The site on this carboxylesterase type B domain-containing protein from Corynebacterium posed a problem of mixed chemistry. Its helices presented aromatic and aliphatic side chains among lysines and arginines, so a binder had to cover greasy surface while accommodating positive charge. All structures and binding effects described here came from computational prediction, not from experiment.

Target sequence: MGETEITCAAGTIVGTVRDNARLFGAIPFIAESRPFDDPVAVKQGLLLGATAPHPNALSISAPLGARPGTDCPVVVWLSKPTELGDGFVHVHVPHRDGFEGFLPFAADAIGHFRGVADVKLALRWIQRNIEAFGGDPTNVTVVGAGEEAAVALWLCRRDHYAGEFRRVWAASPVFPRAPYAKRKWIVRYLLSAPLTRDSLNELAEQRPARVGRSYRRYAKCFGPLGPQPHDASELAELAHIRVEDALDPGAIAQFAR

Starting minibinder, 63 residues: MTARDLMAEVLRDIHSFPREDKIEILEEILDYFLETGDKEMIAEVKRVMEENGVKLSELDVNL

Predicted complex (target, then binder):
Amino acid sequence: MGETEITCAAGTIVGTVRDNARLFGAIPFIAESRPFDDPVAVKQGLLLGATAPHPNALSISAPLGARPGTDCPVVVWLSKPTELGDGFVHVHVPHRDGFEGFLPFAADAIGHFRGVADVKLALRWIQRNIEAFGGDPTNVTVVGAGEEAAVALWLCRRDHYAGEFRRVWAASPVFPRAPYAKRKWIVRYLLSAPLTRDSLNELAEQRPARVGRSYRRYAKCFGPLGPQPHDASELAELAHIRVEDALDPGAIAQFAR
Amino acid sequence: MTARDLMAEVLRDIHSFPREDKIEILEEILDYFLETGDKEMIAEVKRVMEENGVKLSELDVNL
Repeated sequence: MGETEITCAAGTIVGTVRDNARLFGAIPFIAESRPFDDPVAVKQGLLLGATAPHPNALSISAPLGARPGTDCPVVVWLSKPTELGDGFVHVHVPHRDGFEGFLPFAADAIGHFRGVADVKLALRWIQRNIEAFGGDPTNVTVVGAGEEAAVALWLCRRDHYAGEFRRVWAASPVFPRAPYAKRKWIVRYLLSAPLTRDSLNELAEQRPARVGRSYRRYAKCFGPLGPQPHDASELAELAHIRVEDALDPGAIAQFAR
Repeated sequence: MTARDLMAEVLRDIHSFPREDKIEILEEILDYFLETGDKEMIAEVKRVMEENGVKLSELDVNL
């Protein structure tokens, strides 16, 4: 097992060589902020040797021989990555889930979710940095399953799409089973706090386990909070959206090439 | 746990809310059970309304 190093716009990132790949973990892309705040991008040039997993951090797998100009297709996983064979740069993108990621506030723009905004910042980071890892920033496929499939589809909206990916594979998307507006009082009951950003930030900082347990109770009864299905007229004119029953590695590899 | 179970829990704990919240909560729970046709729970909501001094005329529901 060897070490490897890449210098990119974000800074200097240290990884390991394993099984004919270069692996980079713990790459922060969101500046430290409160649990219910909108995300803010990390400043460029500040990363020094990120090596440990972090919940708000990217991980990257690049082919061992990939260099700037290799132009590997890039697969962005919102779910656990799957093997696709040789020649892909893989990026695993975390995002906030639960109330922190998906509970809407009255002042939010329609269709705004903090968990989706987390992914949008990751996509912007990939555009700026992935070439250093041998990836082609013009050839990006976003893949998600379940709740993450719903997020991937939401990124395709005209009001969210910024040209930062070319394709989406959405496996068995999971949507809310009840409209939040009709169940907001249940969320207020479960959290026992006003449903304002300041109040919920305080609650999440003081009692994070309570916030997590409350969300699990809510989601078990009503499905997750998050993106609803939307009609095709709201979608950007992406050439390639596939809604499928499963993550099929062979089909995804062919789709993402 | 089902949505029915959670709504029943809230009904049991209704005293923890101010009166104006009770009216809104009872309205939403009653409307839910009217839509699903759950006669046992409709009767339970009405019993809780009586215990809390909430009249049907204070709710905006179709019976």

The binder's first helix laid Ala3, Leu6, Met7 and Val10 against a patch formed by the target's Trp185, Ile186, Tyr189, Cys221 and Phe222. Its second helix faced Trp185 and Arg188. Throughout, residues numbered above 180 belong to the target. Each variant was made from, and compared with, the best design so far, called the template.

With tryptophan in place of Val10, the predicted association was disfavored relative to the template. Valine had rested against the target's Trp185 and Tyr189, whereas the variant had no reliable bound arrangement. An indole was probably too large for the space between those rings.

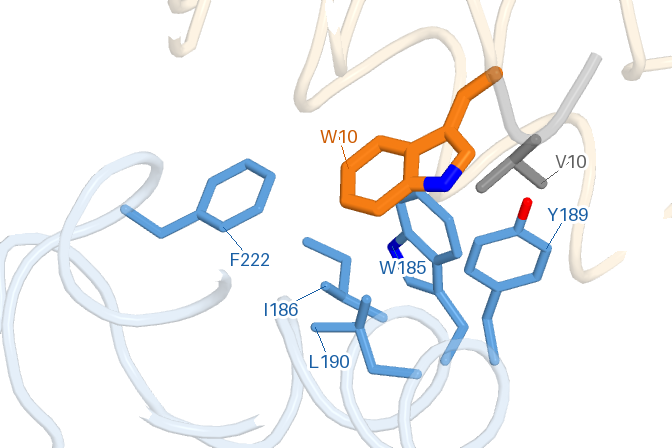
Tryptophan in place of Val10 near Trp185 and Tyr189, with the old side chain gray, the new one orange and target residues blue. Each close-up shows one of several predicted models, with close polar atoms joined by dashes; some don't hold up in repeat predictions, and the text doesn't count them.

With methionine in place of Glu9 and valine in place of Glu28, the design was modelled as an inferior binder. Glu9 had hydrogen-bonded to Tyr189 and paired with Arg217, while Glu28 had lain against Trp185. The variant could not be placed with confidence. Removing acids beside a basic surface may have hurt, but the swaps were not separated.

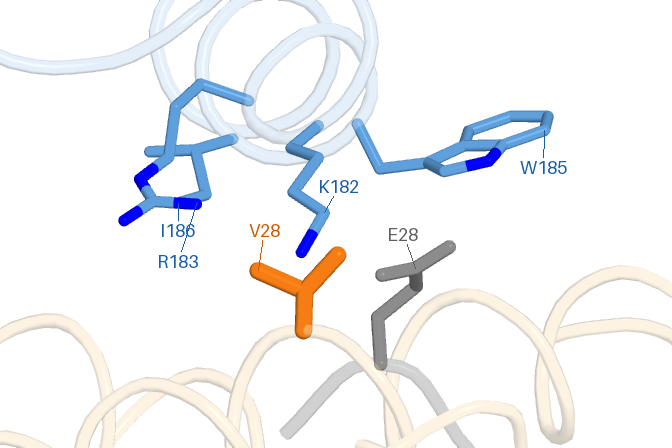
Valine in place of Glu28, with the target's Lys182, Arg183, Trp185 and Ile186.

After alanine in place of Ile25 and glutamine in place of Glu28, predicted binding improved. Both positions still touched Trp185. The binder's Glu24 gained a salt bridge to Arg188, and Met7 lost contact with Arg183. A smaller side chain and a neutral amide may have let the second helix settle more comfortably, though neither could be credited alone. This variant became the template.

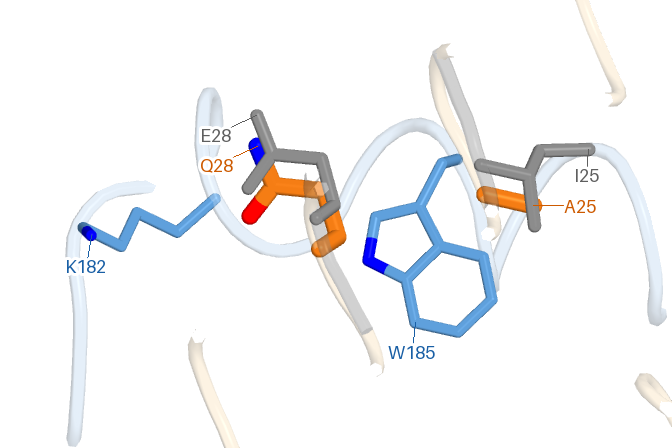
Alanine in place of Ile25 and glutamine in place of Glu28, beside the target's Lys182 and Trp185.

Introducing phenylalanine in place of Met7 and tyrosine in place of Ile29 sharply lowered predicted affinity. Met7 had bridged Trp185 and Phe222, and Ile29 had also met Trp185. No dependable complex emerged, suggesting that rigid rings crowded a space that aliphatic chains had fitted.

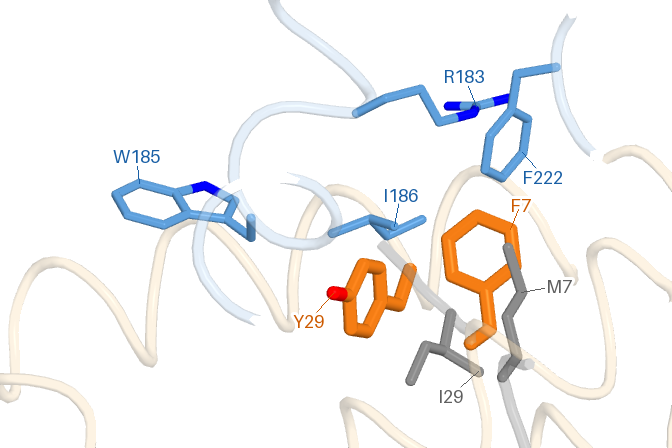
Phenylalanine in place of Met7 and tyrosine in place of Ile29, near the target's Trp185 and Phe222.

For the variant carrying lysine in place of Glu9, computed association was less favorable than the template's. The hydrogen bond to Tyr189 and salt bridge to Arg217 gave way to a glancing touch on Tyr189. Elsewhere, Glu24 lost Arg188 and Ile29 left Trp185, while Met7 reached Ile186 and Phe17 and Asp21 met Trp185. In this setting, the lysine apparently offered nothing to replace the lost polar contacts.

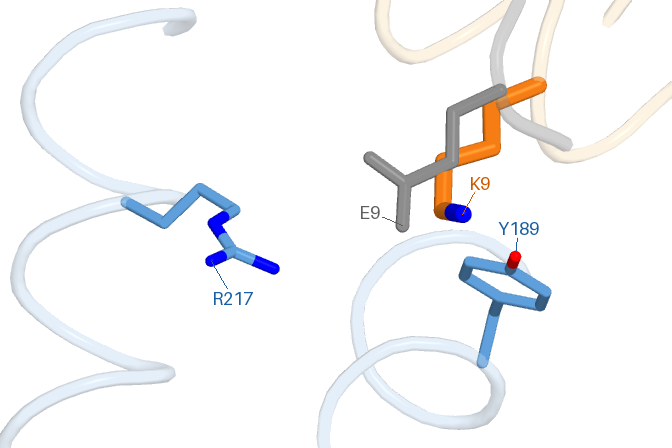
Lysine in place of Glu9, with the target's Tyr189 and Arg217.

With tryptophan in place of Leu6 and phenylalanine in place of Ile29, the prediction was for a far inferior binder. Leu6 had nestled among Ile186, Leu190, Cys221 and Phe222, and Ile29 against Trp185. The variant's placement was uncertain, plausibly because one or both rings overfilled these spaces.

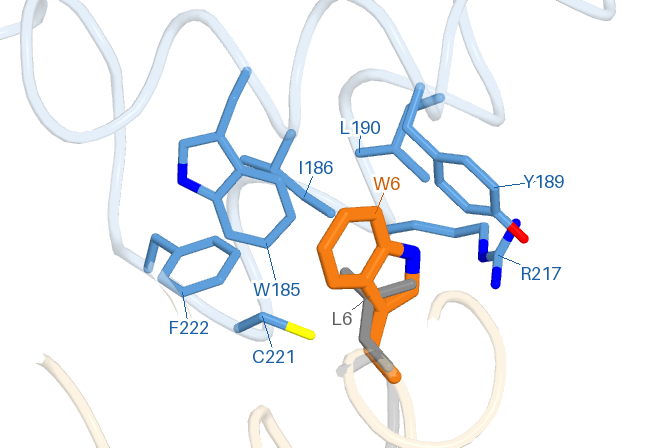
Tryptophan in place of Leu6, laid onto the earlier design's pose near the target's Ile186, Leu190, Cys221 and Phe222.

Following leucine in place of Ala3 and isoleucine in place of Glu9, expected binding was greatly reduced. Alanine's methyl group had sat against Cys221 and Phe222, and no convincing binding mode remained. Leucine may have pushed the helix away, while isoleucine could not reproduce Glu9's polar contacts with Tyr189 and Arg217.

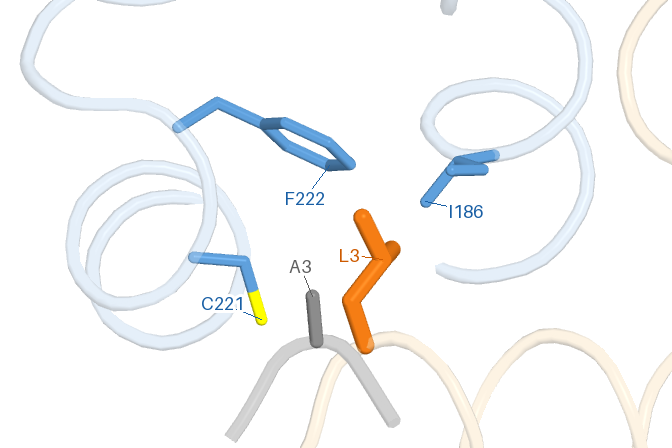
Leucine in place of Ala3, with the target's Ile186, Cys221 and Phe222.

Putting histidine in place of Asp21 raised predicted affinity. Aspartate had formed a salt bridge with Arg188, and histidine lay against that arginine instead. An imidazole can stack on a guanidinium group, and with Glu24 already supplying a countercharge, such packing may have been worth more than another acid. The swap was carried into the template.

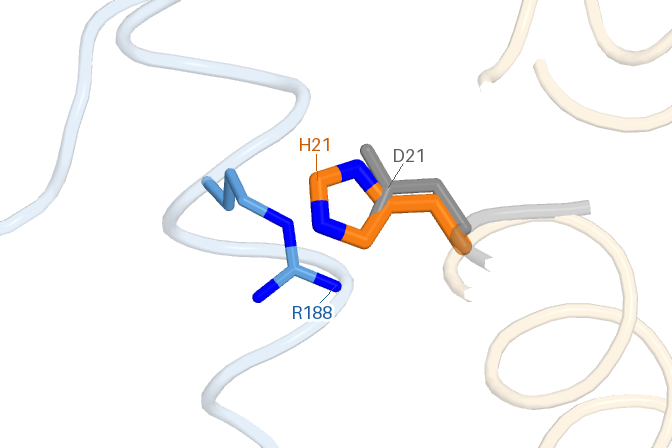
Histidine in place of Asp21, beside the target's Arg188.

For the variant with valine in place of both Asp13 and Phe17, modelled association was strongly disfavored. Val13 still touched Tyr189 but could not keep aspartate's hydrogen bond, and Val17 met Trp185 rather than Tyr189. Met7 and Val10 lost Trp185, and His21 moved from Arg188 to Trp185. New contacts from Leu6 to Tyr189 and Met7 to Ile186 also suggested that the binder had shifted once its hold on the tyrosine changed.

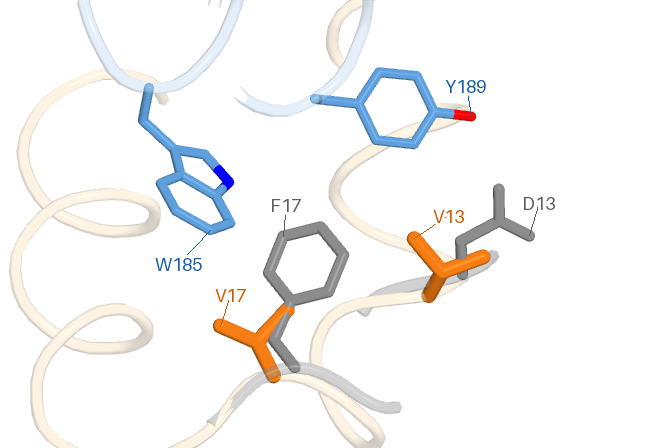
Valine in place of Asp13 and Phe17, with the target's Trp185 and Tyr189.

With serine in place of Asp13 and asparagine in place of His21, the design was predicted to be a much poorer binder. Serine only grazed Tyr189, without the hydrogen bond, and asparagine made no consistent contact where histidine had covered Arg188. Both were polar, but perhaps too small to do the same work.

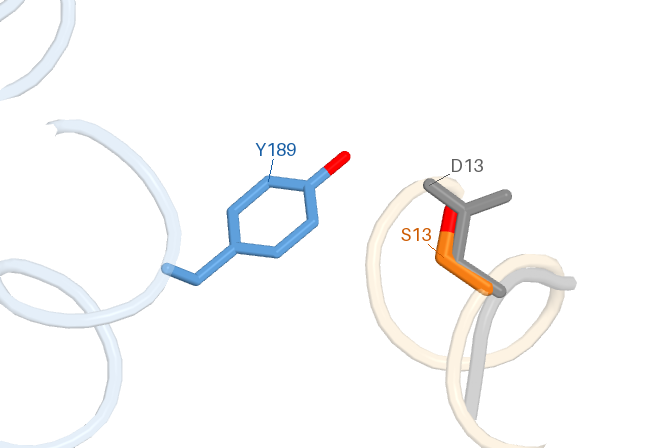
Serine in place of Asp13, beside the target's Tyr189.

After phenylalanine in place of Met1 and tyrosine in place of Gln28, computed binding was reduced. Phe1 kept methionine's contact with Cys221 but not with Arg217. Tyr28 extended beyond Trp185 to Lys182, Arg183 and Ile186, hydrogen-bonding to Arg183. Meanwhile Leu6 lost Ile186 and Leu190, and Met7 lost Trp185, so the added surface seemed to come at the first helix's expense.

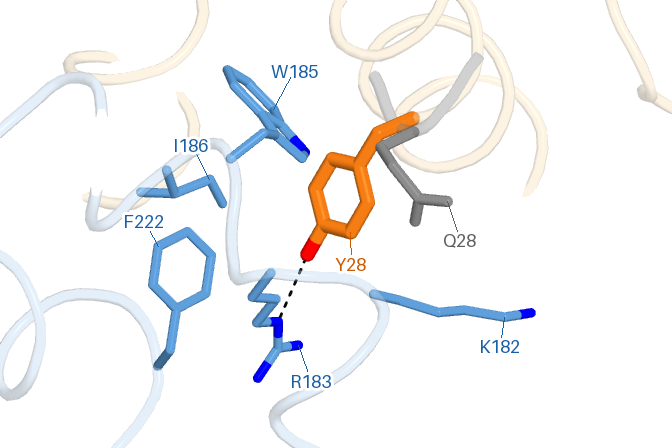
Tyrosine in place of Gln28, among the target's Lys182, Arg183, Trp185 and Ile186.

Introducing isoleucine in place of Met1, again with tyrosine in place of Gln28, greatly lowered expected affinity. Tyr28 made the same contacts, and Leu6 and Met7 suffered the same losses, implicating the shared tyrosine. Ile1 merely brushed Arg217, Lys220 and Cys221, which might explain the steeper fall than with phenylalanine.

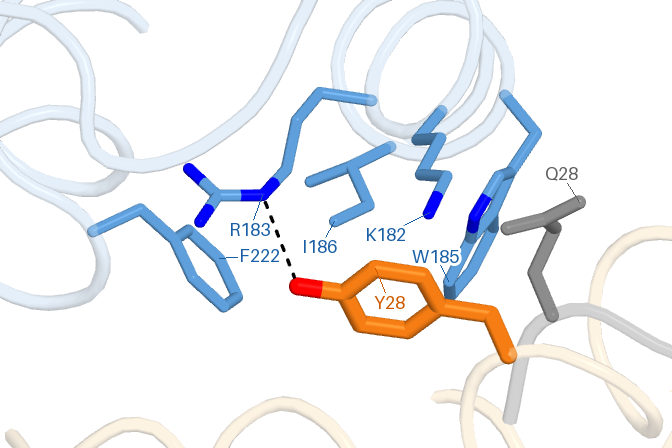
Tyrosine in place of Gln28 in the Ile1 variant, with the target's Lys182, Arg183, Trp185 and Ile186.

For the variant bearing glutamate in place of Ala3, predicted association fell far below the template's. Glutamate formed a salt bridge with Arg183 and still touched Phe222, but gave up Cys221. Leu6 lost Leu190, Met7 exchanged Phe222 for Ile186, and the binder's Asp31 lost its salt bridge to Lys182. The new ion pair apparently could not repay the disturbed packing.

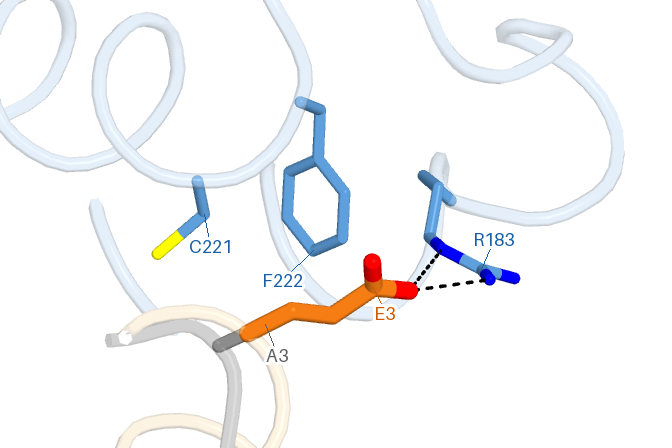
Glutamate in place of Ala3, with the target's Arg183, Cys221 and Phe222.

With alanine in place of Glu24 and isoleucine in place of Ala25, the design was computed to be a far weaker binder. Both original residues had touched Trp185, and Glu24 had paired with Arg188. No trustworthy complex was obtained. Since the starting design had docked with Ile25, losing the glutamate was a plausible cause, although not an isolated one.

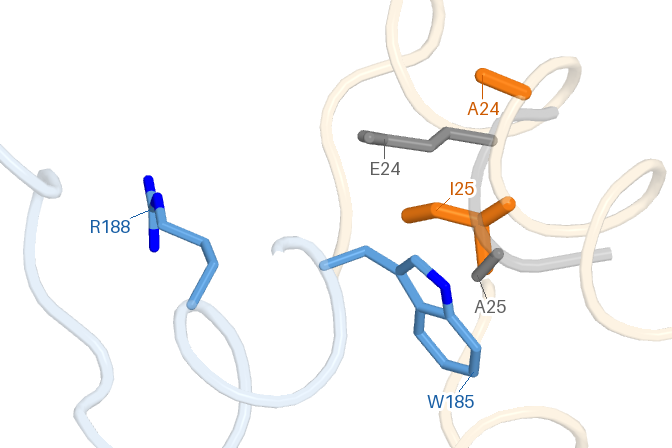
Alanine in place of Glu24 and isoleucine in place of Ala25, near the target's Trp185 and Arg188.

After lysine in place of Glu9 and glutamate in place of Asp31, predicted binding improved. Lys9 gave up the Arg217 salt bridge but this time hydrogen-bonded to Tyr189. Glu31 preserved the salt bridge to Lys182, which Gln28 now also touched. Lysine alone had been unfavorable in a template lacking His21, so the longer acid, the changed background or both may have made the difference. The contacts did not settle which. Both swaps were kept.

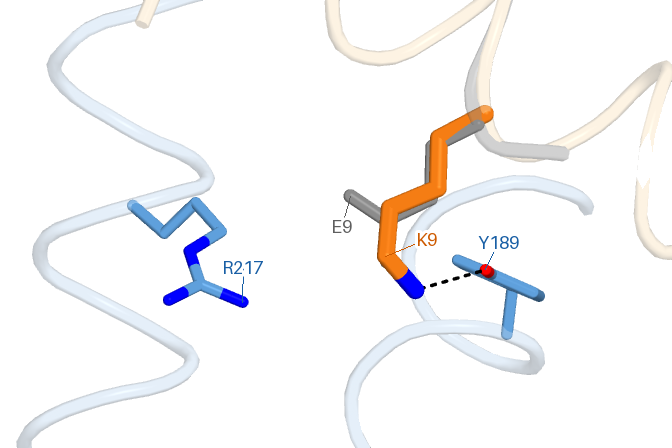
Lysine in place of Glu9, shown with the target's Tyr189 and Arg217.

That variant was the best overall, with a confidently modelled interface and far better predicted binding than the start. It carried Lys9, His21, Ala25, Gln28 and Glu31.

Final sequence: MTARDLMAKVLRDIHSFPREHKIEALEQILEYFLETGDKEMIAEVKRVMEENGVKLSELDVNL

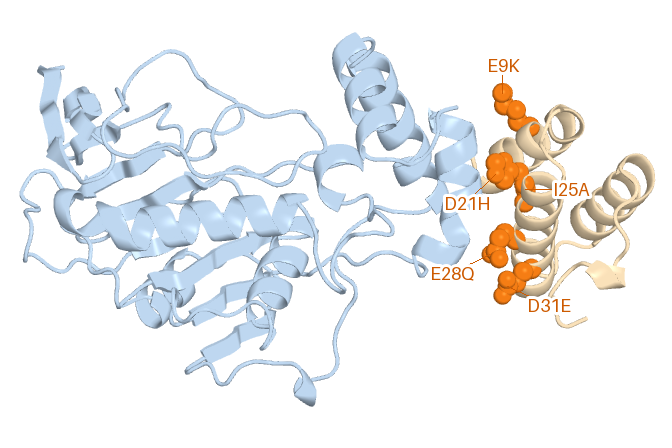
The final complex, with the target pale blue, the binder pale orange and side chains that differ from the start as orange spheres.

The predictions favored a closely fitted aliphatic face: small Ala3 against Cys221 and Phe222, Leu6 against Ile186 and Leu190, and Met7, Val10 and Ile29 around Trp185. At the target's Tyr189, they favored Asp13 as a hydrogen-bond partner, the ring of Phe17, and a long polar residue at binder position 9, whose preferred charge depended on context. Along the second helix they favored His21 and Glu24 at Arg188, Ala25 together with Gln28 near Trp185, and an acid at position 31 for Lys182. They argued against aromatic bulk at binder positions 6, 7, 10, 28 and 29 and against enlarging Ala3, though much of that evidence came from paired swaps. New peripheral contacts were best avoided when they cost the first helix its hydrophobic packing.